Nanobody recognition of the PGDYG protein

Target, PGDYG protein: MNYKVEVKCQAVQFDGNLVNMPNWFLDRFAVAKQNNEWLLFDDDNGESVIQLGDYVVLYPDDGLEIVPADVFATRFTAYA

Starting nanobody, numbered sequentially along the chain: EVQLQESGGGLVQAGGSLRLSCAASGSITNILQTGWYRQAPGKQREVVAVIKSNGRTFYVDSVKGRFTISRDNAKNTVYLQMNSLKPEDTAVYYCNVGYLDDVYEEEWGKGTLVTVSS

Every structure described here, and every gain, loss or lack of change in binding, is a computational estimate rather than a measurement.

Trial 1. Asp102Glu, in CDR3 of the binder, is predicted to be harmless. Aspartate only grazes target Val19, and glutamate does the same. The replacement keeps the negative charge and adds length at a position that seems to contribute little. The starting sequence remains the working design.

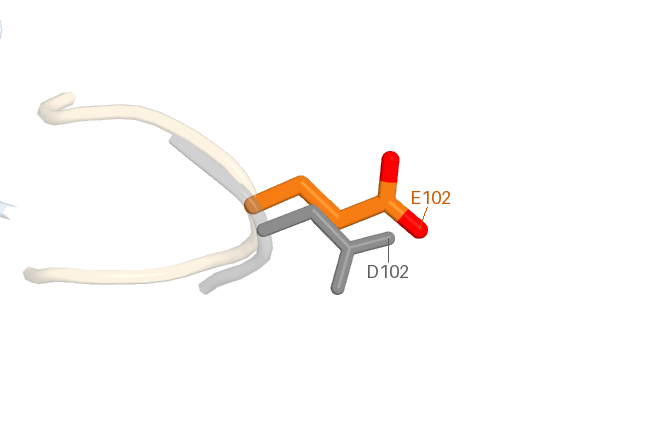
Asp102Glu, with no target residue near enough to draw; in the close-ups, old side chains are gray, new ones orange and target residues blue. Each close-up shows one of several predicted models, with close polar atoms joined by dashes; the text follows the consensus of the predictions, so the two can differ.

Trial 2. With Gln33Lys + Val50Trp + Lys52Ile, the modelled interaction gets much weaker. In the working design, Gln33 of CDR1 hydrogen-bonds to the backbone of target Val31. In CDR2, Val50 rests on target Ala30, and Lys52 hydrogen-bonds to the backbone of target Leu26 and Phe29. The variant has no reliable pose. Lost hydrogen bonds or crowding by tryptophan could be responsible, and all three replacements are dropped.

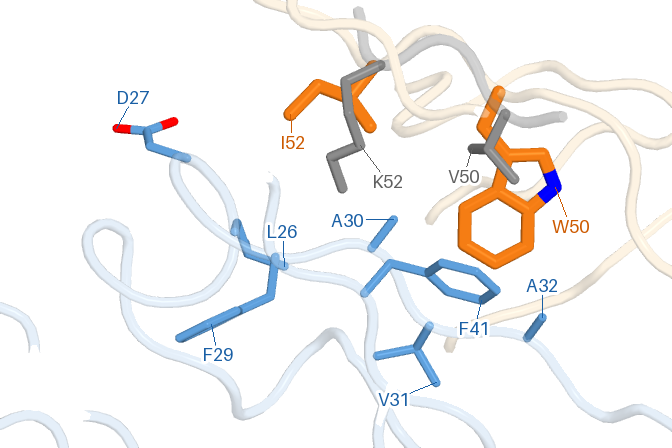
Lys52Ile and Val50Trp, with target Leu26, Phe29, Ala30, Val31 and Phe41.

Trial 3. Phe58Pro + Leu100Asn + Tyr104Trp is predicted to be harmful and is set aside. Phe58 in CDR2 covers target Ala30, Phe41, Asp42 and Asp43, whereas proline reaches only Phe41 and Asp42. In CDR3, Asn100 keeps target Val19 but gives up Leu18, and Trp104 lacks the former backbone hydrogen bond to target Asn17. Binder Asp61 also comes close to the like-charged target Glu47. Reduced nonpolar coverage is one plausible cause among several.

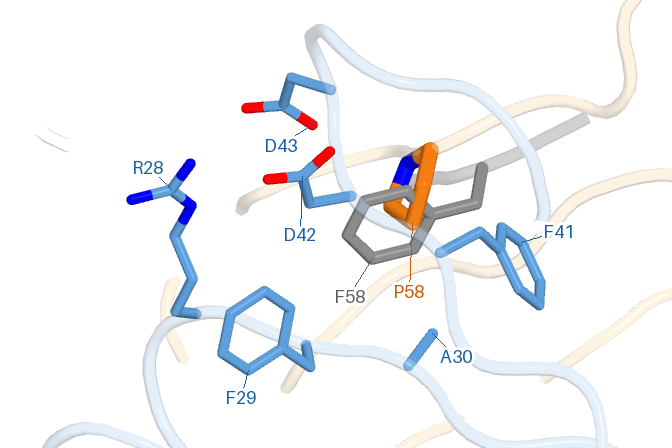
Phe58Pro, with target Ala30, Phe41, Asp42 and Asp43.

Trial 4. Gln33Phe + Leu100Met + Asp102Phe + Tyr104Gly greatly weakens the modelled interaction and is discarded. Phenylalanine cannot make the side-chain hydrogen bond that Gln33 offers target Val31, and glycine removes the ring that lies against target Leu18. No dependable complex emerges, so these are inferences from the old contacts alone.

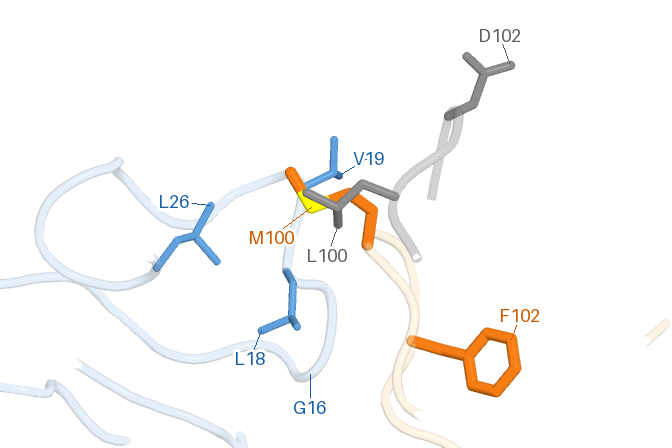
Leu100Met and Asp102Phe, with target Gly16, Leu18, Val19 and Leu26.

Trial 5. Under Phe58Met + Leu100Asn + Tyr104Trp, the modelled interaction gets weaker. The contacts do not readily explain this: Met58 exchanges target Asp43 for Phe29, Asn100 retains target Leu18 and Val19, and Trp104 extends to target Val31 and Trp38, although the hydrogen bond to target Asn17 goes. The shared CDR3 replacements could account for both this result and trial 3. The working design is unchanged.

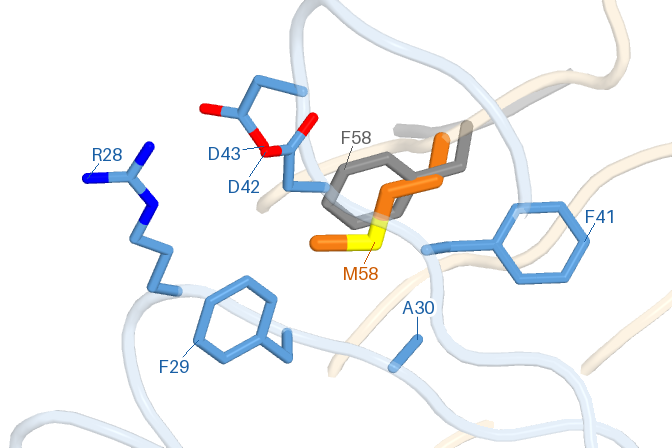
Phe58Met, with target Phe29, Ala30, Phe41, Asp42 and Asp43.

Trial 6. Tyr104Asp alone leaves the modelled interaction about as strong as before. The tyrosine's packing on target Leu18 and its backbone hydrogen bond to target Asn17 give way to a faint contact with target Lys33. Elsewhere, binder Leu32 and Val50 lose packing, while binder Arg56 gains a hydrogen bond to the backbone of target Asp27. Tyr104 thus appears dispensable, perhaps because the interface can readjust. With no gain, the replacement is not adopted.

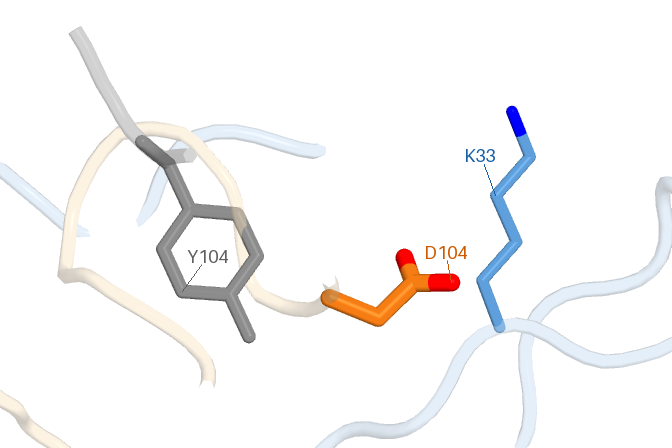
Tyr104Asp, with target Lys33 and the old binder laid onto the new pose.

Trial 7. Lys52Arg + Phe58Ile + Leu100Ile + Asp102Glu is predicted to be very harmful, and no trustworthy pose is found. Each replacement preserves charge or nonpolar character, but shape matters too. Arginine brings a broader head group toward target Phe29, and isoleucine lacks the flat ring that lies on target Phe41. Asp102Glu was tolerated alone, so suspicion falls on the other three. None is retained.

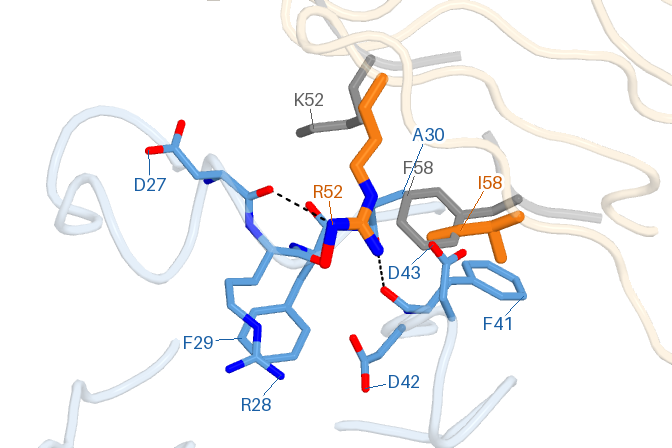
Lys52Arg and Phe58Ile, with target Asp27, Phe29, Ala30, Phe41 and Asp43.

Trial 8. With Lys52Leu, the modelled interaction gets stronger. Leucine keeps the packing on target Phe29 and Ala30 while giving up lysine's hydrogen bonds to the backbone of target Leu26 and Phe29. Those bonds may not repay the cost of taking a charged group out of water, a cost that leucine avoids. In CDR3, Tyr104 also adds packing and a backbone-to-backbone hydrogen bond with target Asn17. This variant becomes the working design.

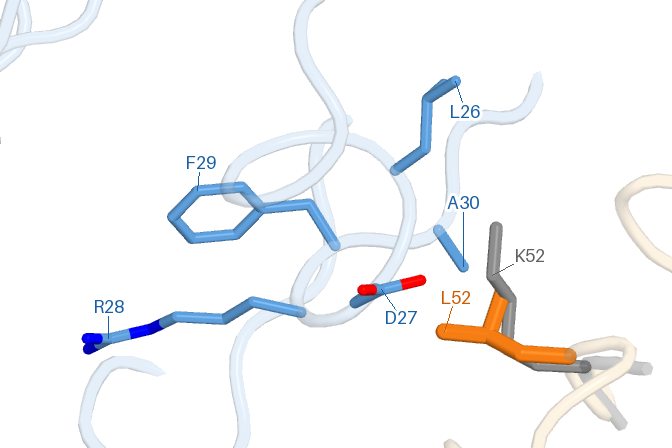
Lys52Leu, with target Leu26, Asp27, Arg28, Phe29 and Ala30.

Trial 9. The combination Arg56Asn + Val103Tyr + Tyr104Lys weakens the modelled interaction and is not kept. In CDR2, the salt bridge from Arg56 to target Asp43 is traded for a hydrogen bond to the backbone of target Asp27. Neither new CDR3 residue holds steadily to the target, where their predecessors met Asn17 and Leu18. Since position 104 tolerated aspartate, the lost salt bridge is a reasonable suspect, though it is not tested separately.

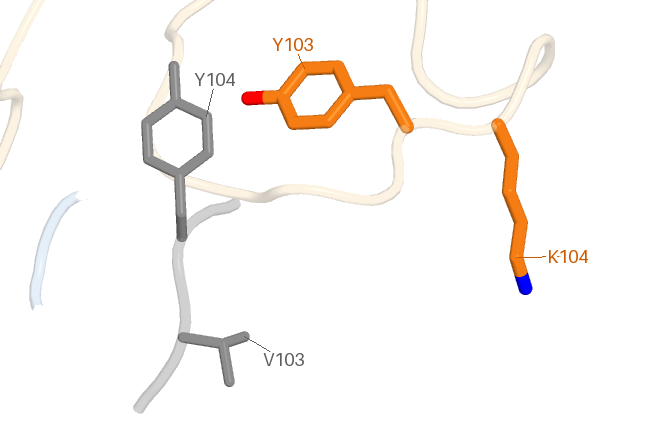
Tyr104Lys and Val103Tyr, with the old binder laid onto the new pose and no target residue near enough to draw.

Trial 10. Leu32Phe, in CDR1, is predicted to be harmful. The ring meets the same target residues as leucine, Leu18 and Leu26. Other contacts shift: binder Leu52 leaves target Phe29, framework Tyr37 leaves target Ala32, and CDR3 exchanges a backbone hydrogen bond with target Asn17 for one with Leu18. In this setting the extra bulk seems to disturb the fit without reaching a new partner. The working design keeps Leu32.

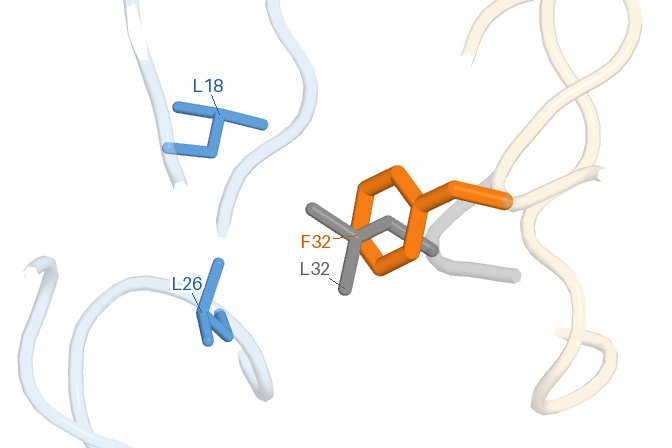
Leu32Phe, with target Leu18 and Leu26.

Trial 11. When Leu52Lys + Leu100Asp + Val103Gly + Tyr104Lys is applied, the modelled interaction gets weaker. Lys52 recovers its hydrogen bonds to the target backbone but undoes the gain of trial 8. Asp100 only brushes target Gly16, Asn17 and Trp38, where leucine lay against Leu18 and Val19, and binder positions 103 and 104 disengage. Both the reversion and the looser CDR3 may contribute. The set is rejected.

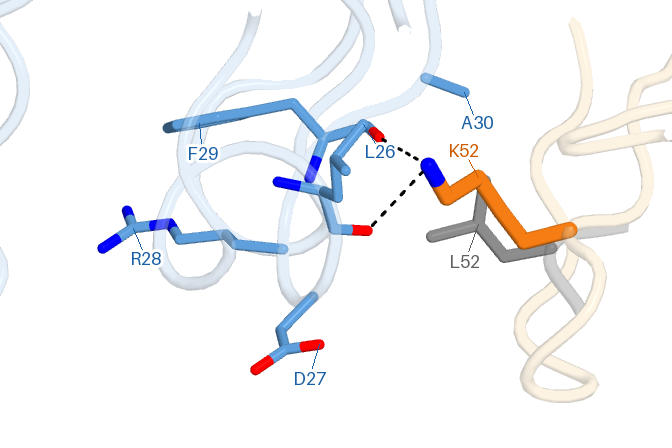
Leu52Lys, with target Leu26, Asp27, Arg28, Phe29 and Ala30.

Trial 12. Leu52Ile + Phe58Arg + Val103Gln makes the modelled interaction far weaker and goes no further. Ile52 contacts target Asp27 and Ala30 but misses Phe29, and Gln103 lets go of target Asn17. Arg58 keeps the old packing partners, hydrogen-bonds to the backbone of target Arg28 and forms a salt bridge with target Asp43. Binder Arg56, however, loses its own bridge to that aspartate. The new ion pair therefore only substitutes for an existing one, while placing charge beside the nonpolar target Phe41.

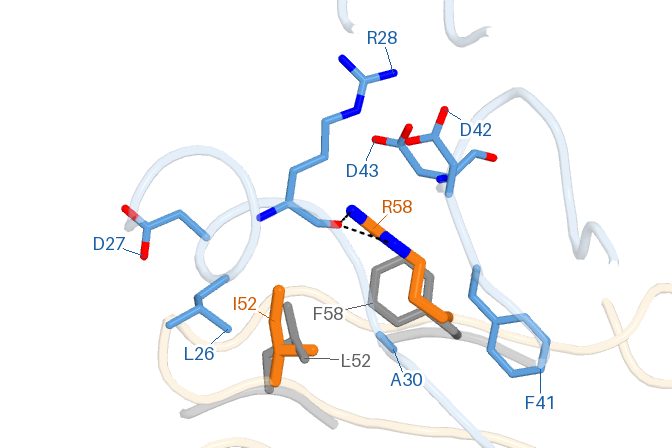
Phe58Arg and Leu52Ile, with target Asp27, Arg28, Ala30, Phe41 and Asp43.

Trial 13. For Leu32Phe + Val50Tyr + Phe58Asp + Tyr104Phe, the prediction is a much weaker interaction, with no credible pose. Asp58 would put negative charge where the ring lay beside target Asp42 and Asp43. Tyr50 may be too large for the space over target Ala30, as suspected for tryptophan in trial 2. The effects cannot be separated, and the working design stands.

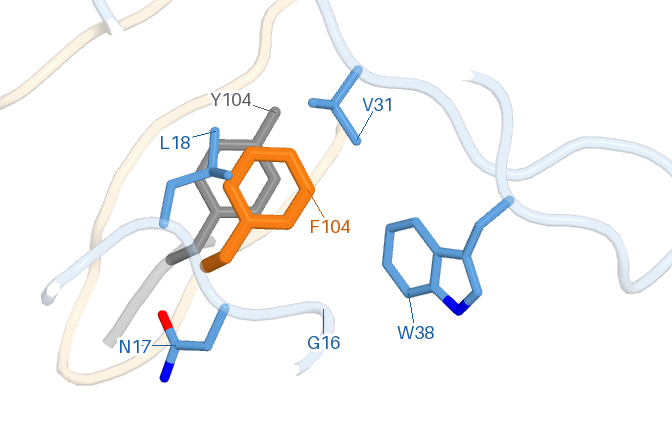
Tyr104Phe, with target Asn17, Leu18, Val31 and Trp38.

Trial 14. Leu32Phe + Thr34Ser + Gly98Leu is predicted to be helpful. Phe32 now reaches target Val19 as well as Leu18 and Leu26. Leu98 in CDR3 supplies a side chain against target Leu18, which binder Gln33 also meets, while binder position 34 has no lasting contact before or after. This packing apparently outweighs Leu100's departure from target Leu18 and Tyr104's lost hydrogen bonds to target Asn17. Leu32Phe was unfavorable alone, so the gain depends on one or both of its companions. All three enter the working design.

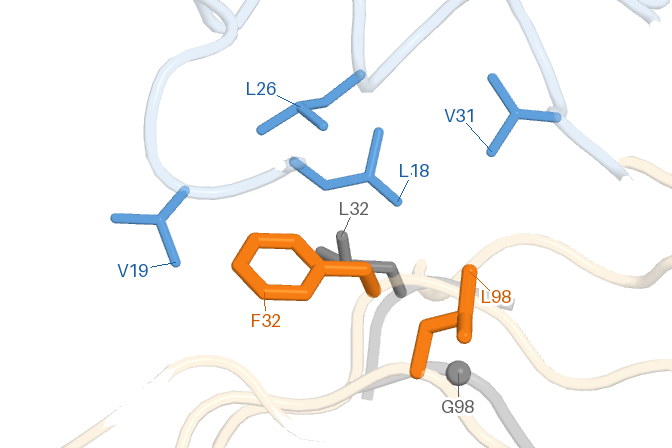
Leu32Phe and Gly98Leu, with target Leu18, Val19, Leu26 and Val31.

Trial 15. With Phe32Trp + Gln33Trp + Leu52Tyr + Leu100Phe, the modelled interaction weakens sharply, and the binder's placement becomes uncertain. Every replacement enlarges a residue already touching the target, around Leu18, Val19, Phe29 or Val31. Overcrowding is a likely explanation, along with removal of the glutamine that hydrogen-bonds to target Val31. The variant is discarded.

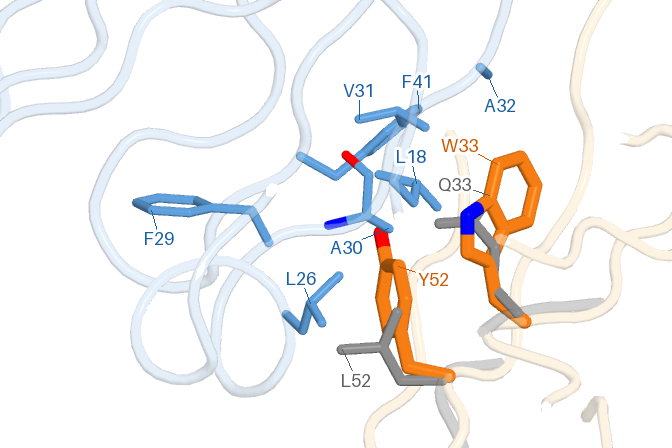
Gln33Trp and Leu52Tyr, laid onto the earlier design's pose, with target Leu18, Phe29, Ala30 and Val31.

Trial 16. Leu98Arg + Leu100Asp + Val103Ser + Glu105Asn, all in CDR3, strengthens the modelled interaction and yields a new working design. Arg98 keeps target Leu18 and extends to Val31 and Trp38; arginine's long chain and flat end group can lie well along aliphatic and aromatic surfaces. Asp100 still meets target Val19, Ser103 makes no stable contact, and Asn105 skims target Asn17. Binder Tyr104 releases its packing, and Leu52 adds target Arg28. The reach of Arg98 is an attractive explanation, but the credit belongs to the group, which also includes a replacement seen in the weaker variant of trial 11.

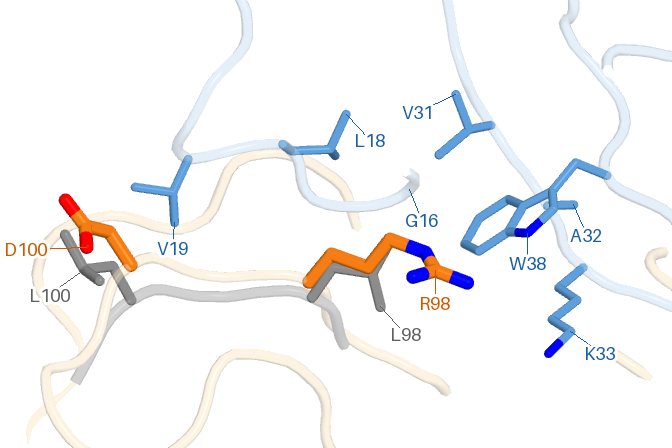
Leu98Arg and Leu100Asp, with target Leu18, Val19, Val31 and Trp38.

Trial 17. Gln33Glu + Leu52Lys + Arg98Gly + Asn105Glu is predicted to be strongly harmful and is not carried forward. Glu33 is still modelled with a hydrogen bond to the backbone of target Val31, but it brings charge among nonpolar residues, as does Lys52. Gly98 abandons target Leu18, Val31 and Trp38, and Glu105 has no steady partner. Renewed packing by binder Tyr104 evidently does not compensate. The result fits useful roles for Leu52 and Arg98 without isolating either.

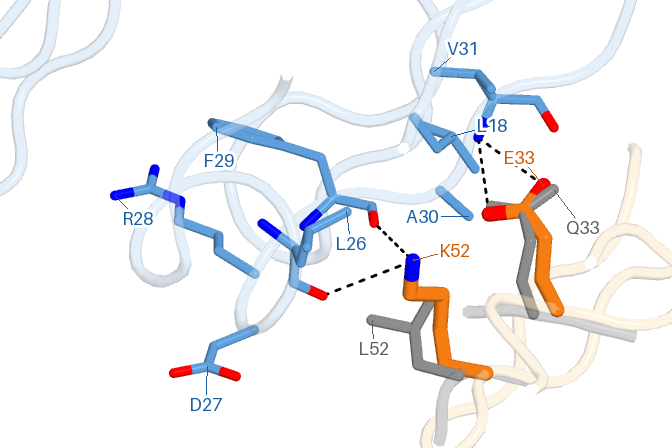
Gln33Glu and Leu52Lys, with target Leu18, Leu26, Phe29, Ala30 and Val31.

Trial 18. After Phe58Tyr + Tyr59Trp + Tyr99Asn, the modelled interaction gets weaker. Tyr58 preserves the ring's packing and adds a hydrogen bond to the backbone of target Arg28. Binder positions 59 and 99 remain marginal neighbors of target Phe41 and Val19, respectively. The contacts do not explain the decline, and the working design stays as it is.

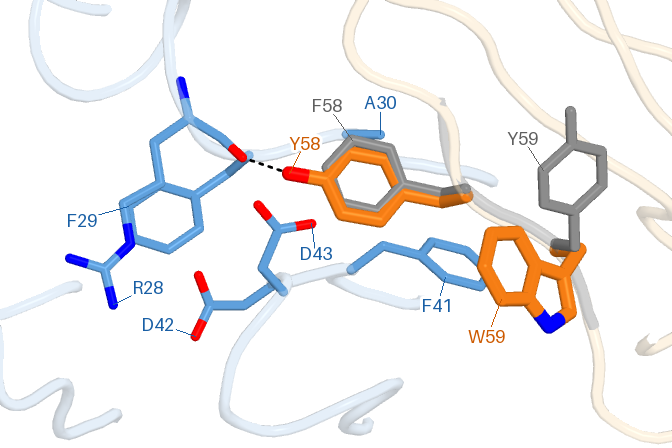
Phe58Tyr and Tyr59Trp, with target Arg28, Ala30, Phe41, Asp42 and Asp43.

Trial 19. Gln33Phe + Val50Met + Leu52Phe leaves the modelled interaction far weaker, without a well-defined pose. The replacements remove the hydrogen bond to target Val31 and enlarge both binder residues resting on target Ala30. Added nonpolar bulk probably cannot fit along this stretch, and the set is dropped.

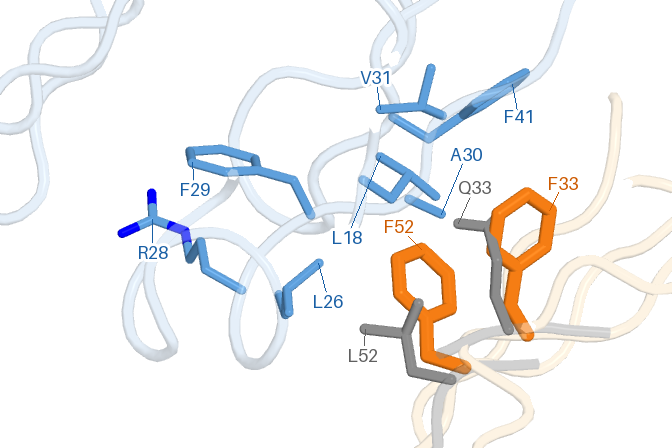
Leu52Phe and Gln33Phe, with target Leu18, Arg28, Phe29, Ala30 and Val31.

The best design overall is the one from trial 16. It differs from the start by Leu32Phe + Thr34Ser + Lys52Leu + Gly98Arg + Leu100Asp + Val103Ser + Glu105Asn. Its predicted interaction is far stronger, and its interface is modelled with confidence.

Final nanobody: EVQLQESGGGLVQAGGSLRLSCAASGSITNIFQSGWYRQAPGKQREVVAVILSNGRTFYVDSVKGRFTISRDNAKNTVYLQMNSLKPEDTAVYYCNVRYDDDSYNEEWGKGTLVTVSS

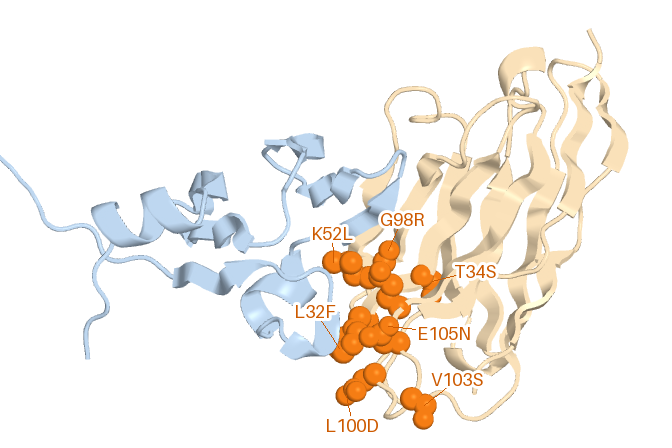
The final complex, with the target pale blue, the binder pale orange and side chains that differ from the start as orange spheres.

Against this target, the predictions favor well-fitted coverage of two nonpolar regions. Target Leu18, Val19, Leu26, Val31 and Trp38 are covered by binder Phe32 and a long side chain at 98, best arginine in the combinations tried. Phe32 is favored only alongside the replacements at 34 and 98. Target Phe29, Ala30 and Phe41 are met by a small Val50, an uncharged Leu52 and an aromatic Phe58. Leucine over lysine at 52 is the one gain shown by a single replacement.

The favored design also keeps its polar anchors: Gln33 and Asn54 hydrogen-bond to the backbone of target Val31 and Asp27, respectively, and Arg56 pairs with target Asp43. Framework Tyr37, Gln44, Val47 and Val60 complete the interface around target Ala32, Gln34, Asn35 and Phe41, though neither they nor Asn54 were varied. Binder positions 102 and 104 each tolerate an acidic replacement.

The predictions argue against large rings at binder positions 33, 50 and 52, charge at 33, 52 or 58, and loss of Phe58 or Arg56, although most of this evidence comes from combined replacements. They favor a side chain that fits its neighbors over one that merely adds bulk or another hydrogen bond.